# A nanobody against an M17 aminopeptidase N-terminal domain protein

The target was a peptidase M17 leucyl aminopeptidase N-terminal domain-containing protein from Sphingomonadaceae.

Target sequence: MLMNEVGSAFGVSVDVAAWDAAGAEVELSCAGVFSREAGSAPLAGGLAHLDAVLSGRLTELRRDGVFTGRTGECLLVPTPPGGVHADALLLVGLGDPDGWSTERLRRAMRAATEIALATGAKSAAFAPGMLDSGITPEGTTGAPASLVAGLTDALRARSRLIDLGLAEPAMLQRWVFDVGAARLSAATQQFGDQLIRQAD

Starting nanobody, numbered sequentially along the chain: QVQLQESGGGLVQPGGSLRLSCIASGRTSNLYFMGWFRQVPGKERTFVSGIDAITDYPYYVNSVKGRFTISRDRAKNTVYLQMNSLKPEDTAVYYCAAFDPKRREEYWGQGTQVTVSS

Predicted complex (target, then binder):
Amino acid sequence: MLMNEVGSAFGVSVDVAAWDAAGAEVELSCAGVFSREAGSAPLAGGLAHLDAVLSGRLTELRRDGVFTGRTGECLLVPTPPGGVHADALLLVGLGDPDGWSTERLRRAMRAATEIALATGAKSAAFAPGMLDSGITPEGTTGAPASLVAGLTDALRARSRLIDLGLAEPAMLQRWVFDVGAARLSAATQQFGDQLIRQAD
Amino acid sequence: QVQLQESGGGLVQPGGSLRLSCIASGRTSNLYFMGWFRQVPGKERTFVSGIDAITDYPYYVNSVKGRFTISRDRAKNTVYLQMNSLKPEDTAVYYCAAFDPKRREEYWGQGTQVTVSS
């Protein structure tokens, strides 16, 4: 399986898919990016692919300080090159990898979801980017819970703003979590379980 | 609407090489991913390698990096997997796979056996 539906939240369907930020077939593709790579690791996997498509501009934007990668920092790239399959790309800061915990994914995911809601995207995807930036597998513990929580935080907040007359109904219909093909089966269960647990 | 056909499997000694091919036919213009999975009897299929439909960017599982090379011939709708430095743990049935994300459809080949044994 290369894409699996795993549930829904607040009327938004949720999938996991074996693609990366460059390859995601959505209106808005979001990529988690640290302020720097952990240790001396180079960018790898999906983030290396993304930066190659951007001709090194992801690295350049961090070096120039245009995108610093602070937790929850967002930079919208409204006209990405054709190698990005999505209509637009959002860079989302994960902060400094020192002292990393997956709780930062909750804040980053909430920020990304709020941007997707504000821009009127009908579909969006998030690539967490942890392993691509040199975080060890142990440092990814709890990521599905934090990502689902961040998604639902933003959707719950939007629902309340709509009730108060402070926002219009959302256009967002589908959210995809980008996972590696090797992790798709495990991710399907992990995200599905978290959507069930957090729906109480 | 898409059919995939693998070839190139066989028996080889450790350290040897094989080249797998996968030819796609039918409505191939909507494919966004082509790649290889492998399966040992009684276990789930696992990802081996894939290639991005637009950029030709290659993906590899860590256990095959440096030993396997994926490539594509767009004119022939064919994806190749060059497998070098083969090890007994590479023994599996290798499946070609393709994905159409707009239709949410997966296409799989019939599989080709690769056996690495003395």
């Amino acid at each position: 399986m290369l894409m699996n539906e795993v549930g829904s939240a607040f009327g938004v369907s949720v999938d996991v898919a074996a693609w990366d930020a460059a390859g995601a077939e959505v209106e808005l593709s979001c990529a988690g990016v640290f302020s720097r790579e952990a240790g001396s690791a180079p960018l790898a996997g999906g983030l290396a692919h993304l930066d190659a498509v951007l001709s090194g501009r992801l690295t350049e934007l961090r070096r120039d300080g245009v995108f610093t990668g602070r937790t929850g920092e967002c930079l919208l790239v409204p006209t990405p090159p054709g190698g990005v399959h999505a209509d637009a790309l959002l860079l989302v800061g994960l902060g400094d990898p020192d002292g990393w915990s997956t709780e930062r994914l909750r804040r980053a995911m909430r920020a990304a979801t709020e941007i997707a809601l504000a821009t009127g995207a009908k579909s969006a995807a998030f690539a967490p980017g942890m392993l691509d930036s040199g975080i060890t597998p142990e440092g990814t513990t709890g990521a599905p819970a934090s990502l689902v929580a961040g998604l639902t935080d933003a959707l719950r907040a939007r629902s309340r703003l709509i009730d108060l007359g402070l926002a219009e109904p959302a256009m967002l219909q589908r959210w995809v979590f980008d996972v590696g093909a090797a992790r798709l089966s495990a991710a399907t269960q992990q995200f599905g379980d978290q959507l069930i647990r957090q729906a109480d | 609407q898409v059919q995939l056909q693998e070839s190139g499997g066989g028996l080889v000694q450790p350290g040897g090489s094989l080249r797998l091919s996968c030819i796609a036919s039918g409505r191939t213009s909507n494919l966004y991913f082509m790649g290889w999975f492998r399966q040992v009897p009684g276990k789930e299929r696992t990802f081996v390698s894939g290639i991005d439909a637009i950029t030709d960017y290659p993906y590899y599982v860590n256990s095959v990096k440096g030993r396997f090379t994926i490539s594509r011939d767009r004119a022939k709708n064919t994806v190749y997997l060059q497998m070098n430095s083969l090890k007994p743990e590479d023994t599996a049935v290798y499946y070609c796979a393709a994905f159409d994300p707009k239709r949410r459809e997966e296409y799989w080949g019939q599989g080709t056996q690769v056996t690495v044994s003395s």

All structures, and every verdict on how a change affected binding, were computed rather than measured.

## CDR1 and CDR3 around the target's Glu25

The first trial put histidine in place of the binder's Tyr32, which lay against the target's Glu25 and His85. Predicted binding was essentially unchanged, so the starting design remained the reference, the best design so far and the basis for the next trial. Histidine kept both contacts and added a hydrogen bond to Glu25, which may only have repaid the cost of displacing water.

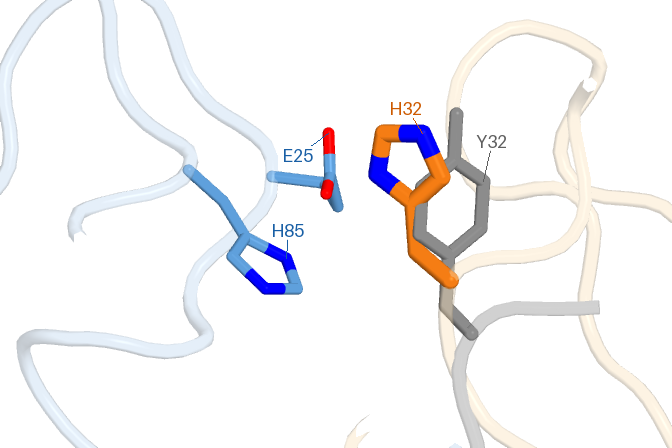
Histidine (orange) in place of Tyr32 (gray), with the target's Glu25 and His85 (blue). Dashes in these pictures mark polar contacts in a single prediction; the description keeps to bonds found in a majority of the models.

Trial 2 placed glycine in place of Pro101, a CDR3 residue resting on the target's Glu25. The variant ranked higher and became the reference. Glycine only grazed the target's Met3, Trp19 and Glu25, and the binder's Tyr59 and Phe99 each lost some packing, so the contacts did not explain the gain. Removing the rigid proline ring may have let the loop settle more comfortably.

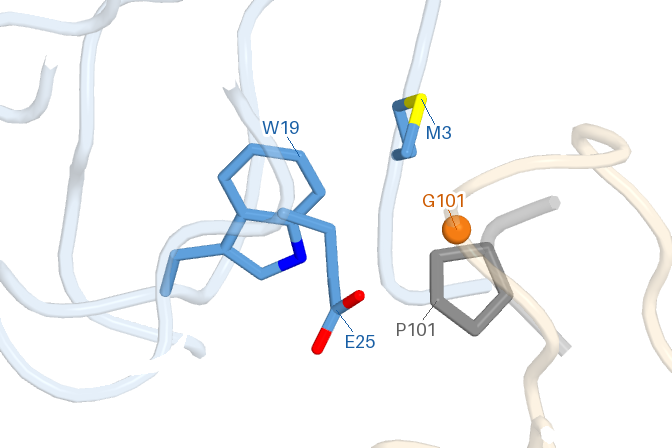
Glycine in place of Pro101, with the target's Met3, Trp19 and Glu25.

Trial 3 combined histidine in place of Tyr32, now against the target's Trp19 and Glu25, with tryptophan in place of Phe99, which touched the target's Leu2. Computed binding went down, and neither change was kept. Yet the old contacts survived, while His32 also reached the target's His85 and Trp99 its Met3 and Trp19. The bulky indole may have fitted with strain, although its effect was not isolated.

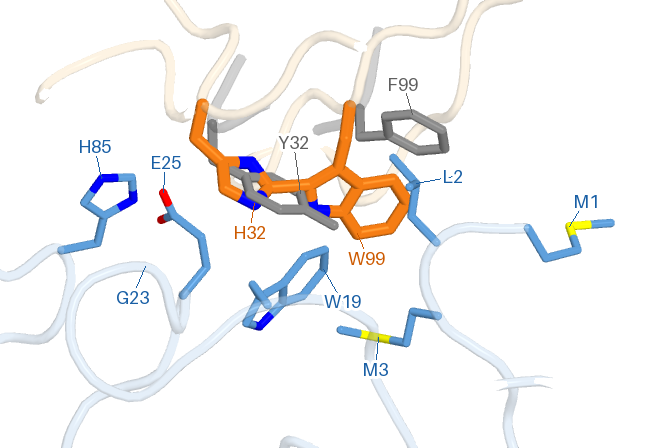
Histidine in place of Tyr32 and tryptophan in place of Phe99, with the target's Leu2, Met3, Trp19, Glu25 and His85.

In trial 4, glycine stood in place of Tyr32, removing the ring that met the target's Trp19 and Glu25, and lysine in place of Ile54, which touched its His85. The pair was predicted to improve binding and was carried forward. Gly32 made little contact, Lys54 still lay against His85, and the binder's Phe99 now reached the target's Met3 and Trp19. Losing the tyrosine perhaps let this hydrophobic cluster close up, but either change could have been responsible.

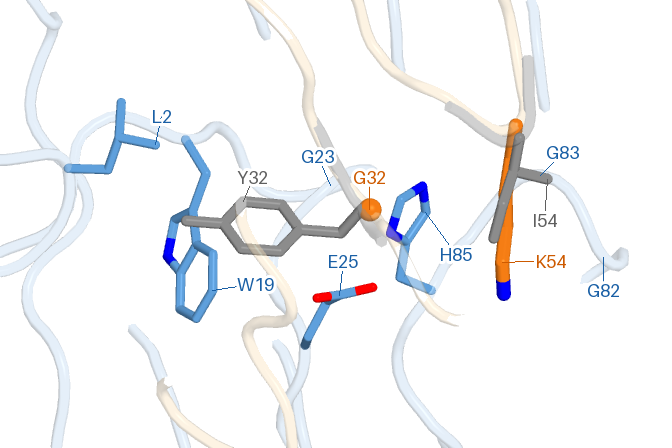
Glycine in place of Tyr32 and lysine in place of Ile54, with the target's Trp19, Glu25 and His85.

## Charged and hydrophobic contacts of CDR2 and CDR3

Trial 5 tested lysine in place of Tyr59, which leaned on the target's Asp20 and hydrogen-bonded to it. Computed binding went up, and Lys59 joined the reference. It stayed against Asp20 and formed a salt bridge with it. A positive charge probably suited this carboxylate better than a neutral hydroxyl, especially with the binder's own Asp52 close by.

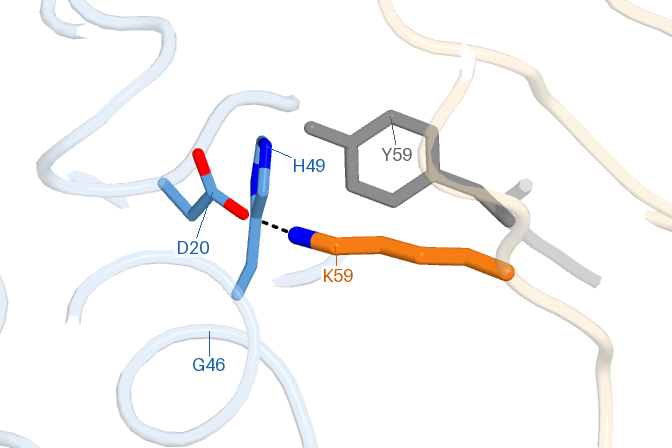
Lysine in place of Tyr59, with the target's Asp20, Gly46 and His49.

Next came proline in place of Phe99, whose ring touched the target's Leu2, Met3 and Trp19. This design ranked lower and was dropped. Proline reached only Leu2; the binder's Phe33 also lost Leu2, and its Glu106 lost a hydrogen bond to the Met3 backbone. New hydrogen bonds from Gly101 and Arg104 to the target's Arg174 and Ser13, respectively, apparently could not compensate.

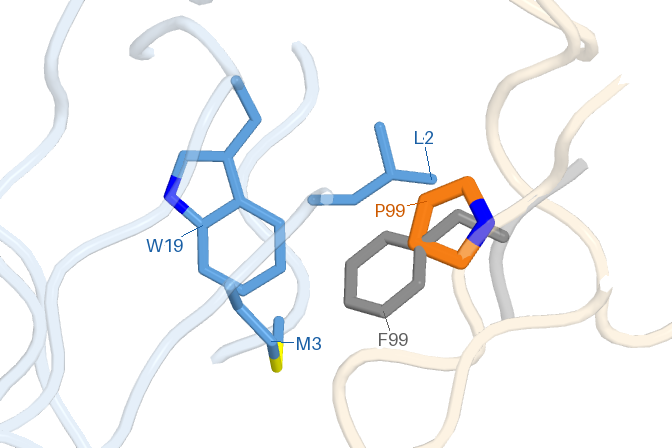
Proline in place of Phe99, with the target's Leu2, Met3 and Trp19.

Trial 7 put leucine in place of Asp100, whose negative charge sat near that of the target's Glu25. Predicted binding was greatly reduced, so the aspartate stayed. Leucine removed the apparent repulsion and scarcely met Glu25, which left the loss unexplained by contacts. The aspartate may have helped to hold CDR3 in shape.

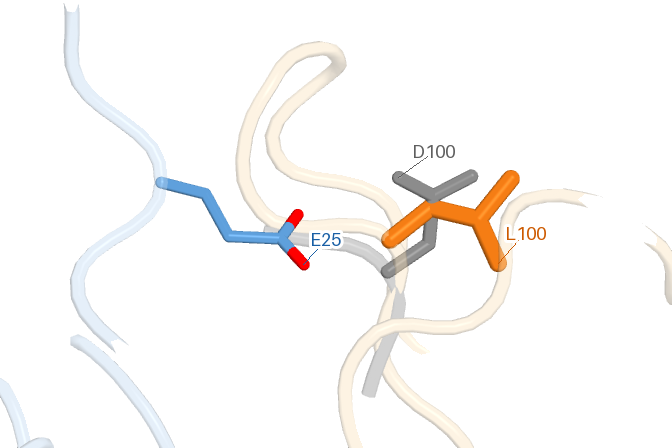
Leucine in place of Asp100, with the target's Glu25.

Trial 8 paired glutamate in place of Asp52 with arginine in place of Lys54. Asp52 lay near the target's Asp20, touched its His49 and hydrogen-bonded to its His85, which Lys54 also touched. The variant ranked far lower and was discarded. It could not be placed reliably on the target, so its contacts were unknown. Both charges were conserved, suggesting that side-chain length or shape mattered at one or both positions.

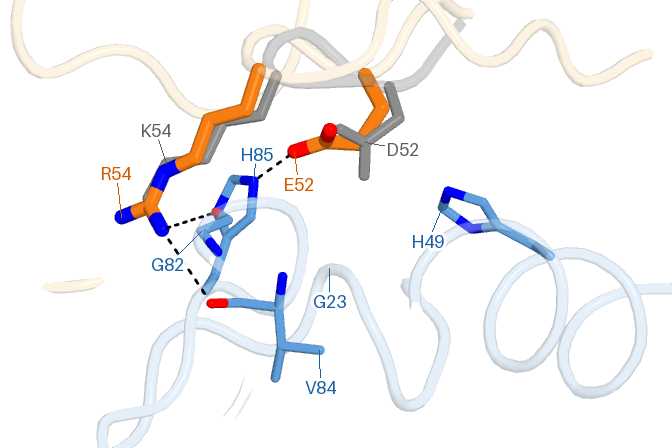
Glutamate in place of Asp52 and arginine in place of Lys54, with the target's His49, Val84 and His85.

## The target's N-terminal segment

Trial 9 brought methionine in place of Phe33, leucine in place of Phe99 and asparagine in place of Glu106. All the old residues touched the target's Leu2. Phe99 also met its Met3 and Trp19, while Glu106 met its Met1 and hydrogen-bonded to the backbone of Leu2 and Met3. The design was predicted to bind better and became the reference.

Leu99 preserved the hydrophobic contacts and Asn106 the backbone hydrogen bonds, whereas Met33 merely brushed the target's Ala18. The binder's Lys102 came against the target's Glu25, and the bonds to Arg174 and Ser13 seen with Pro99 reappeared. Smaller side chains may have let CDR3 gain these bonds without giving up packing, though no single change could be credited.

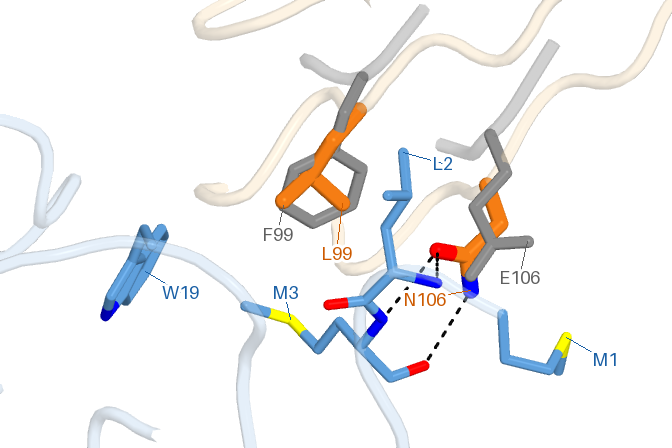
Leucine in place of Phe99 and asparagine in place of Glu106, with the target's Met1, Leu2, Met3 and Trp19.

## The target's histidines and the CDR3 loop

Trial 10 introduced alanine in place of Gly32, proline in place of Asp52 and aspartate in place of Tyr57. The Gly32 backbone had hydrogen-bonded to the target's Glu25, Asp52 had engaged its His49 and His85, and Tyr57 had rested on His49. Computed binding fell sharply, and the reference stood. No dependable complex emerged. Losing the aspartate's hydrogen bond to His85, losing the aromatic ring and restricting the backbone were all plausible causes.

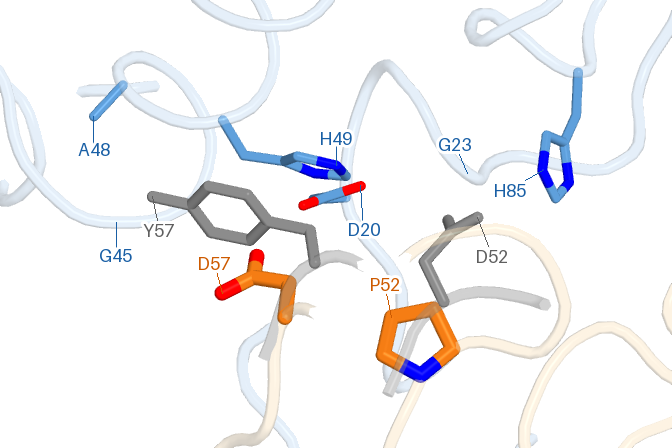
Proline in place of Asp52 and aspartate in place of Tyr57, with the target's Asp20, His49 and His85.

Trial 11 set arginine in place of Tyr57, beside the target's His49, and proline in place of Gly101, whose backbone now hydrogen-bonded to the target's Glu25 and Arg174. The pair was predicted to impair binding severely and was not kept. The binding geometry was uncertain. Proline lacks an amide hydrogen and had already ranked below glycine here, so it probably contributed, although arginine may have too.

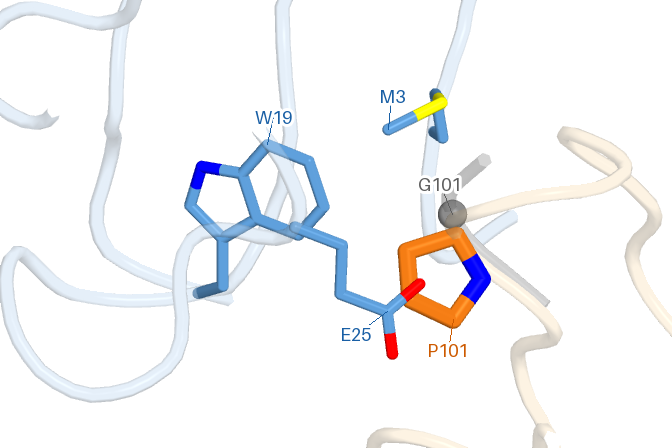
Proline in place of Gly101, laid onto the earlier design's pose, with the target's Met3, Trp19 and Glu25.

Trial 12 tested phenylalanine in place of Tyr57, the ring against the target's His49. It ranked about level with the reference, which kept its tyrosine. Phenylalanine still met His49 and also touched the target's Ala48, suggesting that the hydroxyl contributed little.

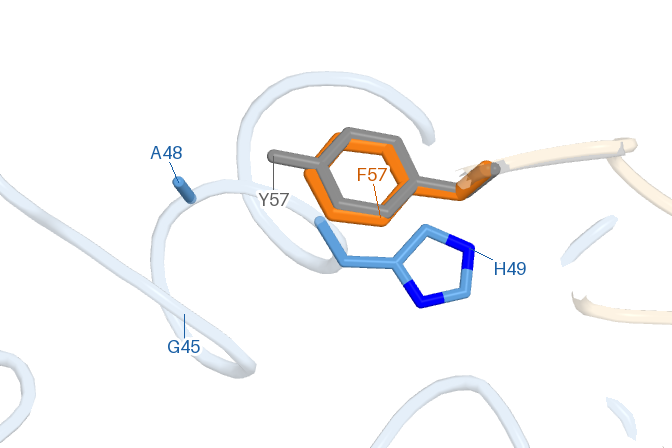
Phenylalanine in place of Tyr57, with the target's Gly45, Ala48 and His49.

Trial 13 put asparagine in place of both Thr55 and Lys59, and methionine in place of Gly101. Thr55 had hydrogen-bonded to the target's His49 and touched its Gly83, Lys59 had paired with its Asp20, and Gly101 had bonded to its Glu25 and Arg174. The design was predicted to bind far worse and was set aside. Its position on the target was unresolved. Asparagine could not supply the salt bridge, and methionine may have crowded the loop, but the effects were inseparable.

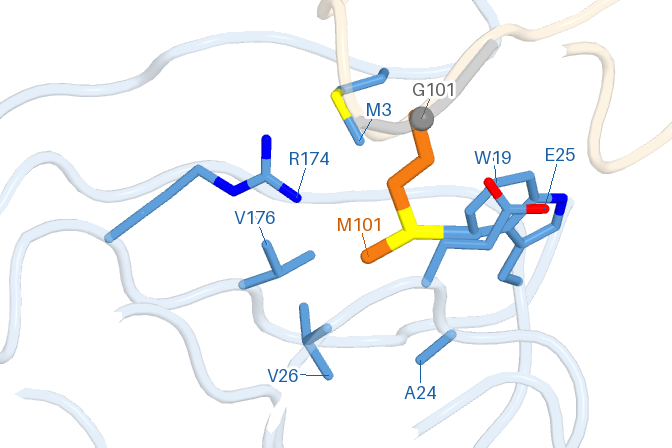
Methionine in place of Gly101, with the target's Met3, Trp19, Glu25 and Arg174.

In trial 14, arginine stood in place of Lys102, which lay along the target's Glu25. Computed binding held roughly steady, and lysine was retained. Arginine kept the contact and added a hydrogen bond to the backbone of the target's His85, perhaps worth little in competition with water.

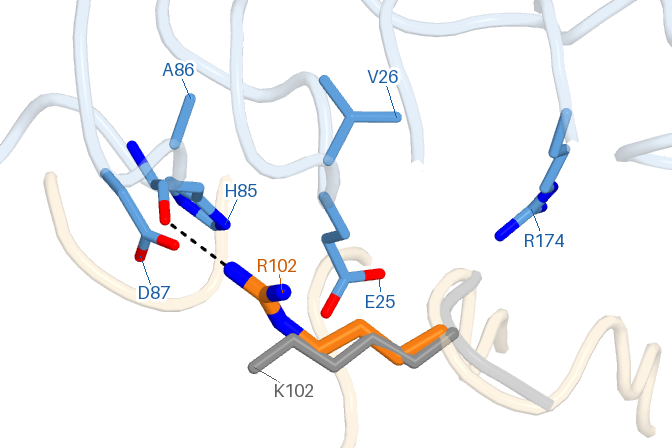
Arginine in place of Lys102, with the target's Glu25, His85 and Asp87.

Trial 15 combined leucine in place of Tyr57, alanine in place of Leu99 and arginine in place of Gly101. On the target, Tyr57 had touched His49, Leu99 had met Leu2, Met3 and Trp19, and Gly101 had bonded to Glu25 and Arg174. The variant ranked much lower and was dropped. With no trustworthy model of the complex, the cause could only be inferred: alanine was probably too short for the hydrophobic patch, and arginine possibly too large for the glycine's space.

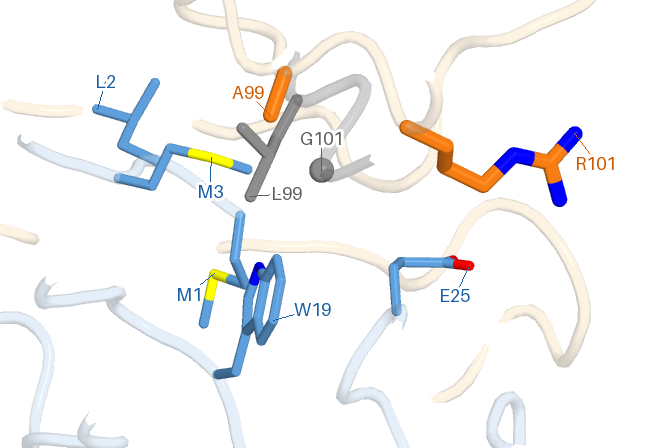
Alanine in place of Leu99 and arginine in place of Gly101, with the target's Leu2, Met3, Trp19 and Glu25.

Trial 16 used methionine in place of Tyr57, isoleucine in place of Ala97 and phenylalanine in place of Leu99. The old residues touched, respectively, the target's His49, its Leu2, and its patch of Leu2, Met3 and Trp19. Predicted binding was strongly reduced, and none of the changes was adopted. Each new residue kept the same partners, but the binder's Glu44 and Asn106 lost hydrogen bonds to the target's Ser185 and Met3, and Lys59 lost its packing against the target's Asp20. Added bulk near Leu2 may have shifted the whole nanobody.

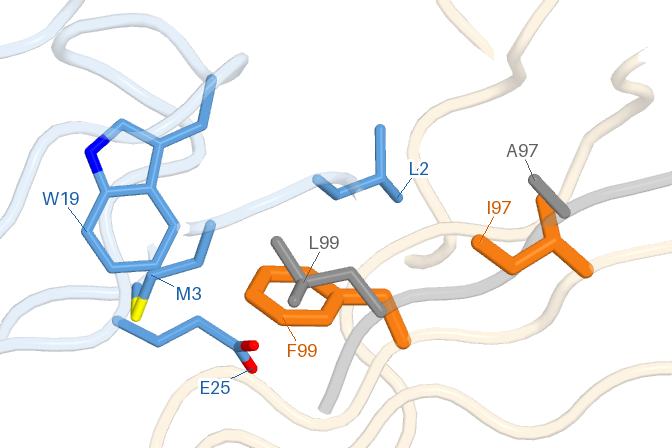
Phenylalanine in place of Leu99 and isoleucine in place of Ala97, with the target's Leu2, Met3 and Trp19.

## The interface as a whole

The best design was that of trial 9, which ranked far higher than the start and had a confidently predicted interface. It had acquired Gly32, Met33, Lys54, Lys59, Leu99, Gly101 and Asn106.

Final sequence: QVQLQESGGGLVQPGGSLRLSCIASGRTSNLGMMGWFRQVPGKERTFVSGIDAKTDYPKYVNSVKGRFTISRDRAKNTVYLQMNSLKPEDTAVYYCAALDGKRRENYWGQGTQVTVSS

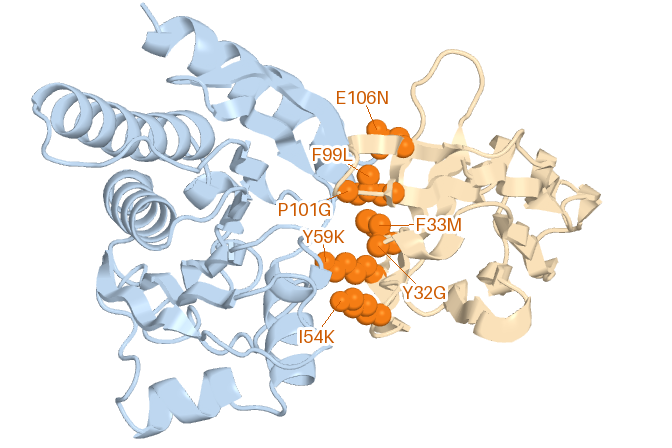
The final complex, with the target pale blue, the binder pale orange and the side chains that differ from the start as orange spheres.

The predictions favored a medium-sized hydrophobic side chain at binder position 99, leucine or phenylalanine, against the target's Leu2, Met3 and Trp19, with a small Ala97 nearby and a polar residue at 106 bonding to the target's backbone. They preferred glycine at 101, and lysine at 59 opposite the target's Asp20. The binder's Asp52, Lys54, Thr55 and an aromatic ring at 57 held the target's His49 and His85, while Arg104, never varied, formed a salt bridge with the target's Asp15.

The predictions disfavored proline at 99 and, strongly, leucine in place of Asp100. Designs that replaced Asp52, gave position 101 a side chain again or added bulk at 97 and 99 also ranked lower, although those changes always came in combination. Extra hydrogen bonds from the side chains at 32 and 102 brought no clear predicted gain.